# Nanobody substitutions against a Methanobrevibacter Ig-like protein

The target is an Ig-like domain-containing protein from Methanobrevibacter: KLNINLEPGEYILTATDPLTGLQMSYNITVLPVLFADNLEMKYKDGSTFNTLVLNGEGKPLANAKVTFNVNGVFYTKYSNSSGIAKLNINLMAGEYIITSEYDGMRISNTITIKD

The starting nanobody, numbered sequentially rather than by an antibody scheme, is: QVQLVETGGGLVQPGGSLRLSCTASGFNLKDDMMNWVRQAPGKGLEWLSGIIGIGGFTYYADSVKGRFTISRDNAKNTLYLQMNSLQPDDTAVYFCAKERDTDSEYSTFDWDNFYWGQGTQVTVSS

Modelled complex:
């Protein structure tokens, strides 16, 4: 069984029989496993930035190690039984980019904090 | 503080339909996964359906797939369960539930780590 570790997208896999040289081609669709919304919040309102992790079957993946990068500082959270990893946001008012990473896959979002 | 309040239970004849509501306060439905769970007389808890705030992905237990539909209204912070083709073995107390946030690095599935509503009784009989 071939292990697929590709970015989301459409791919063509071609297999060659080494005895005969015959080739067969297959279409592969790689689905995204990380999802998050941009966060708009007020300073100190208790909001979390939330990232959802799904497995390859589209179901929540519990205990996934998610690394968040905000302002060059890394935070590690594990997804809960619903596949959601949450990071409490305690930053000053402004706009920030947050990057969520799981198993080499990354998504980036904005955090907007108002007074 | 987190509160969940179920409504909409009642007595219905076999083959009938019923819609349950769960009004949430103290958190936003869009930030969490919400669940419907039931407990039939003398039985343990049975997970039925869930909806994840991010993306709105829905999931169903095989026992209710095709008959029950989970949905939500984020503006009203309210979760719904539409139940069709009800049969006597659907008789149970129905709960909505969400997982507690925890300081632990690991999440172990445990119903004791969930917030629950008071439940609403659904009775299916002639």
């Amino acid at each position: 069984k071939l292990n697929i570790n590709l970015e989301p997208g459409e791919y063509i896999l071609t297999a060659t029989d080494p005895l005969t040289g015959l080739q067969m081609s297959y279409n592969i669709t790689v689905l995204p496993v990380l999802f998050a919304d941009n966060l708009e919040m007020k300073y100190k309102d208790g909001s979390t930035f939330n990232t959802l992790v799904l497995n390859g079957e589209g179901k929540p993946l519990a205990n996934a190690k998610v690394t968040f990068n905000v302002n060059g500082v890394f935070y590690t959270k594990y997804s809960n039984s619903s596949g959601i990893a949450k990071l409490n946001i305690n930053l000053m008012a402004g706009e920030y980019i947050i990057t969520s990473e799981y198993d080499g896959m990354r998504i980036s979002n904005t955090i907007t904090i108002k007074d | 503080q987190v509160q969940l309040v179920e409504t909409g239970g009642g007595l219905v004849q076999p083959g009938g339909s019923l819609r349950l509501s769960c009004t949430a306060s103290g958190f936003n439905l869009k930030d969490d996964m919400m669940n419907w769970v039931r407990q039939a007389p003398g039985k343990g808890l049975e997970w039925l359906s869930g909806i994840i705030g991010i993306g709105g992905f829905t999931y169903y237990a095989d026992s209710v797939k095709g008959r029950f539909t989970i949905s939500r209204d984020n503006a009203k912070n309210t979760l719904y369960l539409q139940m069709n083709s009800l049969q006597p073995d659907d008789t149970a107390v129905y709960f909505c539930a969400k997982e507690r946030d925890t300081d632990s690095e690991y999440s172990t599935f445990d119903w004791d780590n969930f917030y629950w509503g008071q439940g609403t009784q659904v009775t299916v009989s002639s």

All structures and outcomes here are computed predictions, not laboratory measurements.

## 1. Tyr59 and Glu105

With glutamate in place of Tyr59 and methionine in place of Glu105, computed binding goes down sharply from the starting design, our baseline. Tyr59, in CDR2, hydrogen-bonds to the target's Gly58 backbone and rests against its Lys59 and Pro60, while Glu105, in CDR3, meets its Tyr78. The mutant has no reliable pose, and neither substitution can be blamed separately.

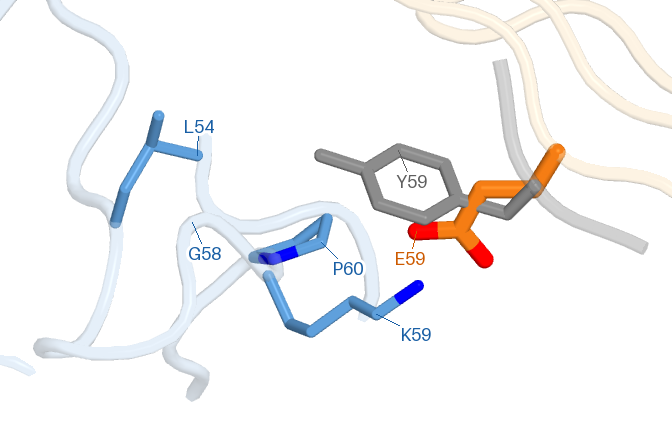
Glutamate (orange) in place of Tyr59 (gray), with target Gly58, Lys59 and Pro60 (blue). These views use one predicted model apiece and draw its polar contacts as dashes; only those that persist from model to model count as bonds in the text.

## 2. Glu99

Glycine in place of Glu99 is predicted to be very damaging. This CDR3 glutamate lies against target Asn80 and Ser81, hydrogen-bonding to that serine's side chain and backbone. The new contacts are uncertain, but glycine has no side chain with which to reach this polar patch.

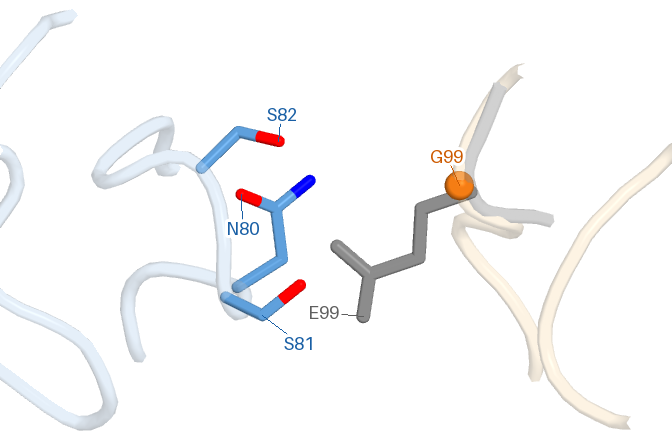
Glycine in place of Glu99, overlaid on the baseline pose, with target Asn80, Ser81 and Ser82.

## 3. Phe57

Glutamine in place of Phe57 makes the modelled interaction much weaker. The CDR2 ring sits on a hydrophobic patch formed by target Phe35, Leu52 and Leu54. A polar amide probably suits that surface poorly, although the mutant cannot be placed with confidence.

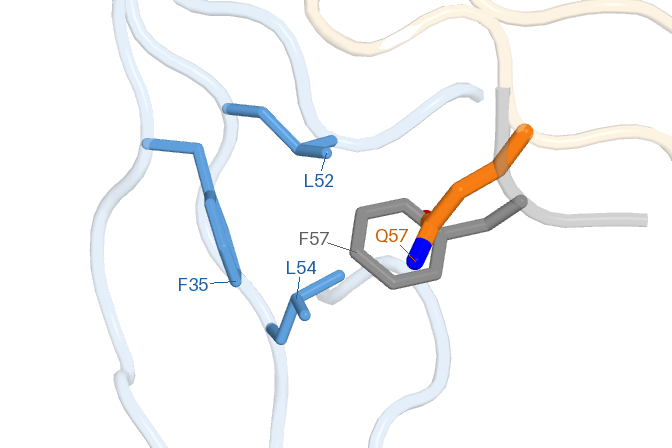
Glutamine in place of Phe57, with target Phe35, Leu52 and Leu54.

## 4. Ile52 and Glu99

The mutant with methionine in place of Ile52 and aspartate in place of Glu99 is predicted to bind far more weakly. The baseline's Ile52 touches target Leu52 and Pro60. Methionine is more flexible, and aspartate may be too short to bond with target Ser81, but with paired substitutions and no dependable structure, both explanations are tentative.

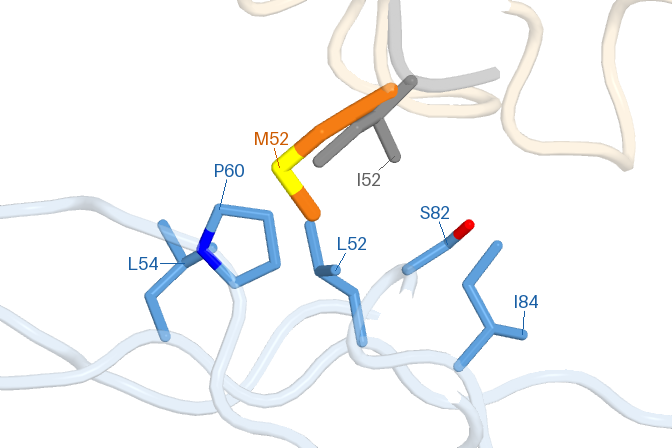
Methionine in place of Ile52, overlaid on the baseline pose, with target Leu52, Leu54 and Pro60.

## 5. Glu99

Threonine in place of Glu99 is computed to be strongly unfavorable. Its contacts are unresolved, but although threonine can form hydrogen bonds, it is shorter than glutamate and uncharged. Reach toward target Ser81 plausibly matters, since glycine and aspartate also shorten this residue.

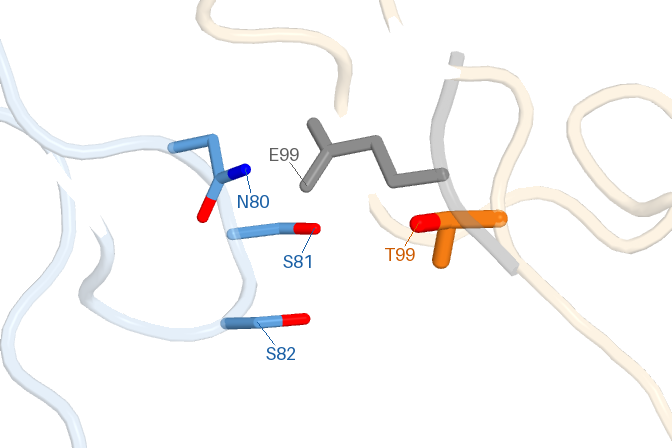
Threonine in place of Glu99, with target Asn80, Ser81 and Ser82.

## 6. Asp31

With methionine in place of Asp31, computed binding goes down, though less steeply than in the preceding mutants. This CDR1 aspartate hydrogen-bonds to target Asn50. No clear pose emerges, but methionine is a poor hydrogen-bond partner and presumably gives up that link.

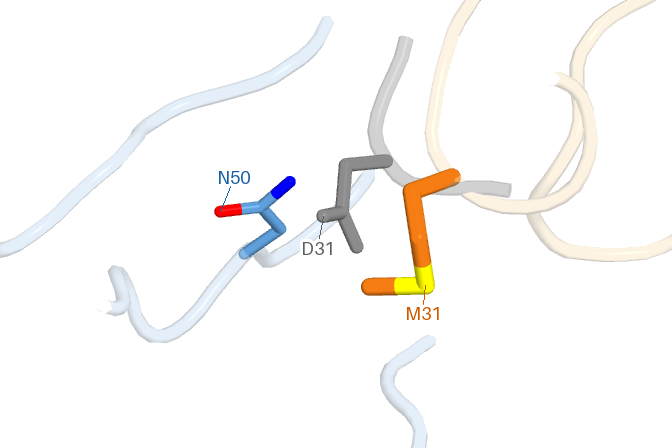
Methionine in place of Asp31, with target Asn50.

## 7. Met33

Serine in place of Met33 leaves the modelled interaction far weaker. The CDR1 methionine leans on target Ser82. A much smaller side chain may leave a gap there, though the mutant's structure is too uncertain to show one.

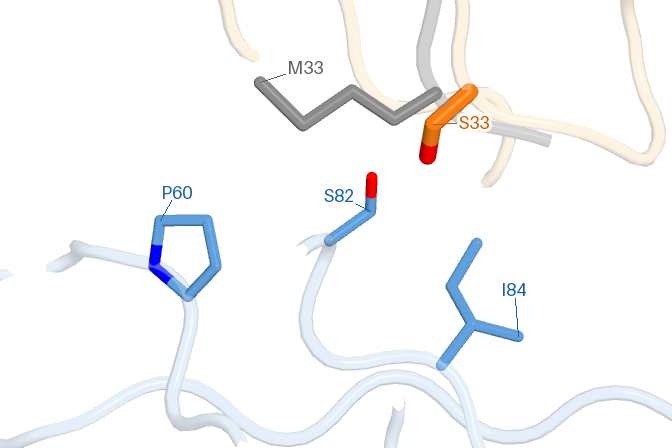
Serine in place of Met33, with target Pro60, Ser82 and Ile84.

## 8. Ile54

Serine in place of Ile54 is predicted to be severely damaging. This CDR2 isoleucine nestles among target Phe35, Asn50, Thr51 and Leu52. Where serine would sit is unclear, but it probably lacks the nonpolar bulk to fill that space.

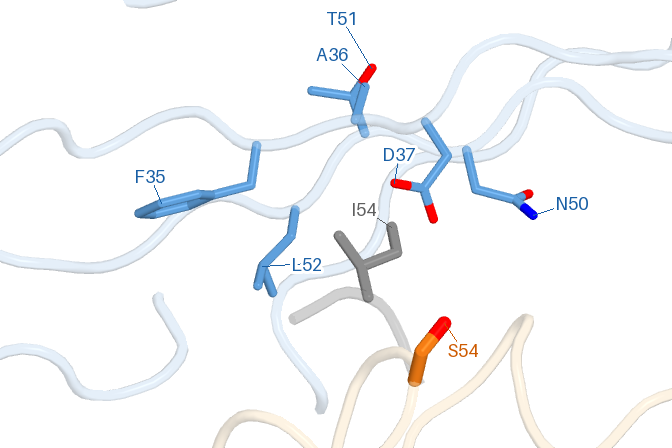
Serine in place of Ile54, overlaid on the baseline pose, with target Phe35, Asn50, Thr51 and Leu52.

## 9. Met33 and Phe57

Aspartate in place of Met33, together with tryptophan in place of Phe57, sends computed binding far down. The original residues contact target Ser82 and the target's hydrophobic patch, respectively. Burying a charge could be costly, as could fitting a larger ring, but the mutant yields no trustworthy pose and the effects cannot be separated.

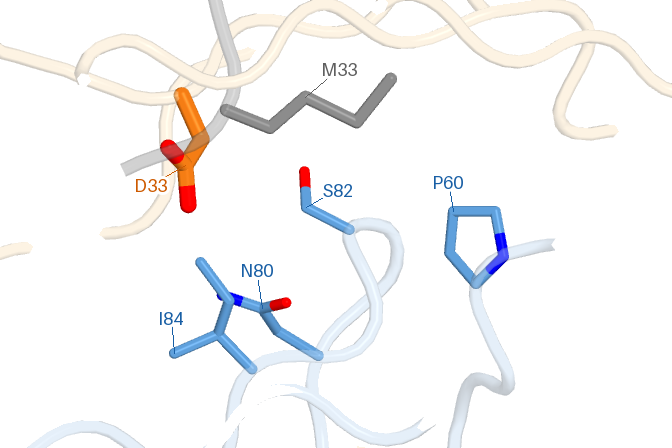
Aspartate in place of Met33, with target Pro60, Asn80, Ser82 and Ile84.

## 10. Asp32 and Ile54

With tyrosine in place of Asp32 and tryptophan in place of Ile54, the nanobody is predicted to bind much more weakly. Tyrosine cannot keep Asp32's salt bridge to target Lys86, and tryptophan may crowd the space beside target Phe35 and Leu52. Either could be responsible, and the new arrangement is undetermined.

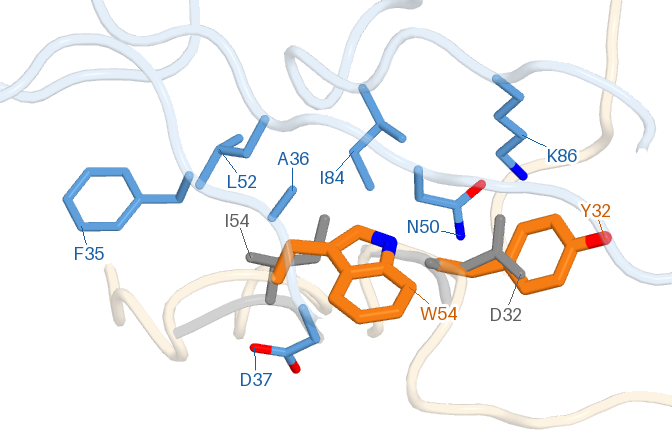
Tryptophan in place of Ile54 and tyrosine in place of Asp32, with target Phe35, Asn50, Leu52 and Lys86.

## 11. Tyr59

Leucine in place of Tyr59 is computed to be highly unfavorable. It offers neither a hydroxyl for the target's Gly58 backbone nor a flat ring for its Lys59 and Pro60. Those losses are a likely cause, though leucine's own contacts cannot be read reliably.

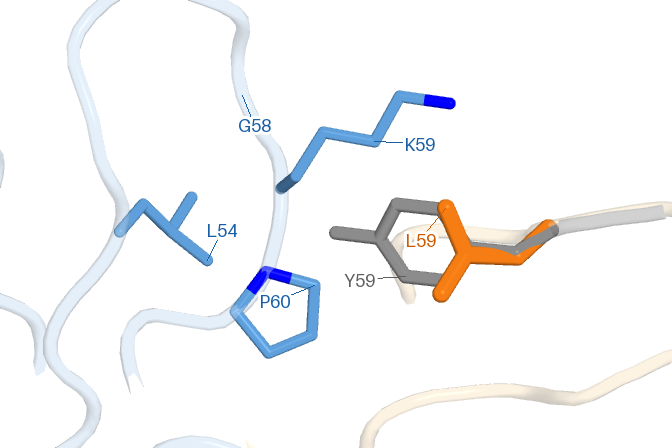
Leucine in place of Tyr59, with target Gly58, Lys59 and Pro60.

## 12. Asp101

With isoleucine in place of Asp101, the modelled interaction gets much weaker. This CDR3 aspartate lies against target Lys86 and forms a salt bridge with it. The mutant finds no convincing pose, so isoleucine perhaps removes the charge pair without supplying anything in return.

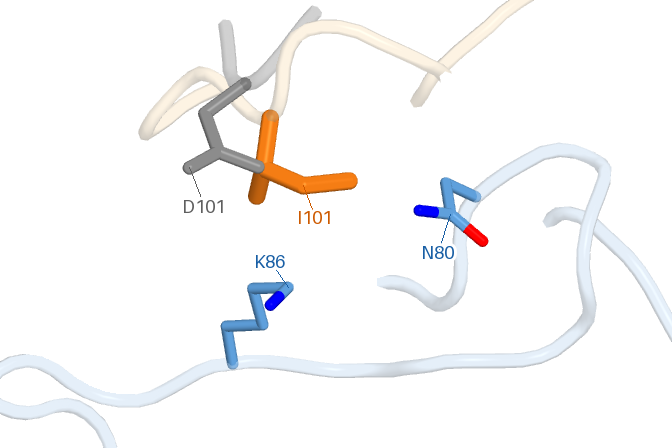
Isoleucine in place of Asp101, with target Asn80 and Lys86.

## 13. Phe114

Tyrosine in place of Phe114 is predicted to be advantageous, and this mutant becomes the baseline. The CDR3 phenylalanine has no consistent target contact, and tyrosine only grazes target Ser81. However, the nanobody's Glu99 gains a hydrogen bond to target Ser82, suggesting that the added hydroxyl helps indirectly, perhaps by settling the loop.

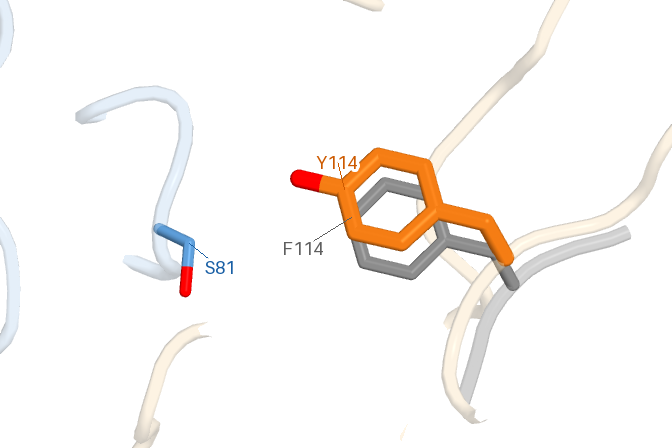
Tyrosine in place of Phe114, with target Ser81.

## 14. Tyr59

Asparagine in place of Tyr59 brings computed binding far below the new baseline. No firm pose shows whether it reaches target Gly58, Lys59 or Pro60. Since polar asparagine and nonpolar leucine both fare badly, the site seems to favor tyrosine's combination of length, ring and hydroxyl.

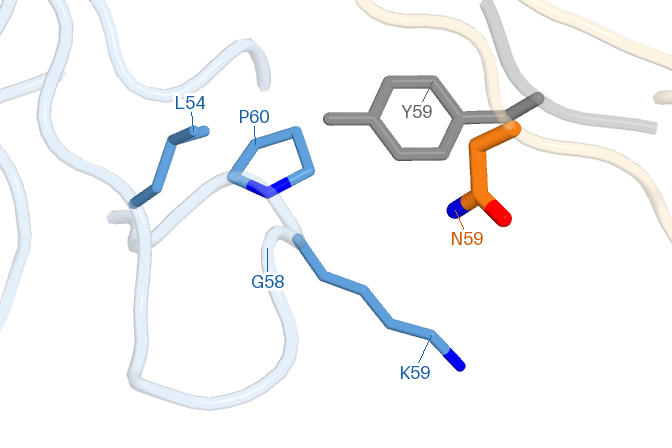
Asparagine in place of Tyr59, with target Gly58, Lys59 and Pro60.

## 15. Asp101 and Ser107

With tryptophan in place of Asp101 and histidine in place of Ser107, the nanobody is predicted to bind much more tightly. Both substitutions join Tyr114 in the baseline.

Position 101 trades its salt bridge for packing across target Asn80, Ala85 and Lys86. A broad ring may repay the lost charge pair in a way that isoleucine cannot. His107 keeps serine's backbone hydrogen bond to target Asn63 and its contact with target Asn80. It also rests against target Tyr78 and Ser79 and hydrogen-bonds to that tyrosine's backbone.

Elsewhere in CDR3, Asp103 gains packing and a salt bridge with target Lys77, while Glu99 loses its hydrogen bond to the side chain of target Ser81. Wider coverage of the target's strands plausibly explains the gain, but neither substitution is tested alone, so the credit belongs to the pair.

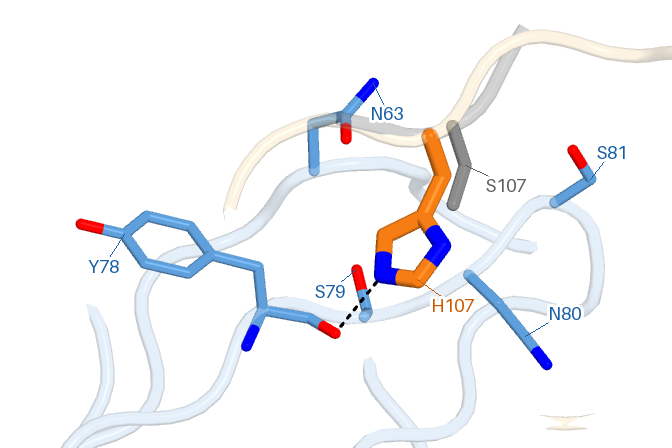
Histidine in place of Ser107, with target Asn63, Tyr78, Ser79 and Asn80.

## 16. Ile54 and Tyr114

Arginine in place of Ile54, combined with serine in place of Tyr114, is predicted to be very damaging, so the baseline stands. Ile54 fits against target Phe35, Ala36, Asn50, Thr51 and Leu52, where a long, charged side chain is probably a poor match. Serine also removes the ring that brushes target Ser81. The mutant's placement is unreliable, and each substitution's share of the loss is unknown.

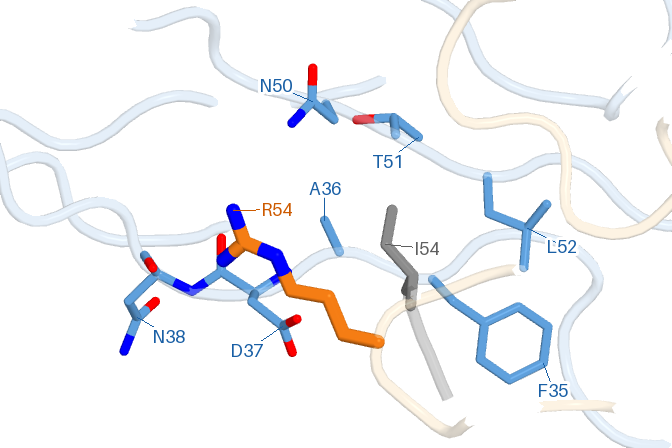
Arginine in place of Ile54, overlaid on the baseline pose, with target Phe35, Ala36, Asn50 and Leu52.

## What the predictions favor

The best design is mutant 15, which carries Trp101, His107 and Tyr114 and is predicted to bind far more tightly than the start, with a confidently modelled interface: QVQLVETGGGLVQPGGSLRLSCTASGFNLKDDMMNWVRQAPGKGLEWLSGIIGIGGFTYYADSVKGRFTISRDNAKNTLYLQMNSLQPDDTAVYFCAKERWTDSEYHTFDWDNYYWGQGTQVTVSS

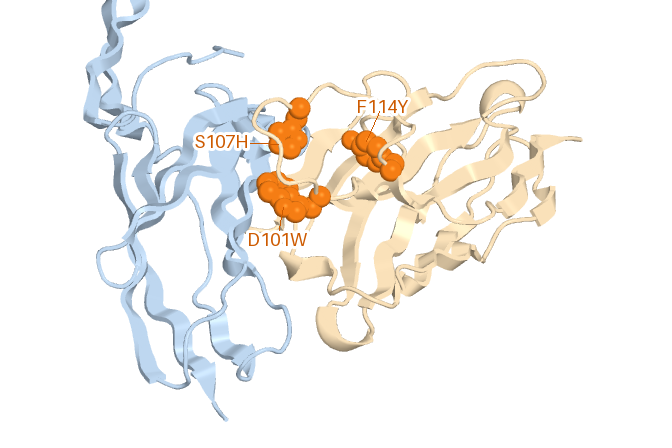
The final complex, with the target pale blue, the nanobody pale orange and side chains that differ from the start as orange spheres.

In CDR2, the predictions favor nonpolar side chains over the target's Phe35, Leu52 and Leu54: isoleucine at 54, phenylalanine at 57 and, less certainly, isoleucine at 52. Beside them, tyrosine at 59 supplies both a ring and a hydrogen bond. In CDR1, they favor Asp31 for target Asn50 and Met33 for target Ser82. Asp32 pairs with target Lys86, though its contribution is never isolated.

In CDR3, they favor glutamate's reach at 99 toward target Ser81 and Ser82, tyrosine at 114, and the combined rings of Trp101 and His107 around target Asn80, with Asp103 meeting target Lys77. They disfavor shortening the side chains at 33, 59 and 99, putting polar groups on the target's hydrophobic patch, and giving up a hydrogen bond or salt bridge without gaining contacts in exchange.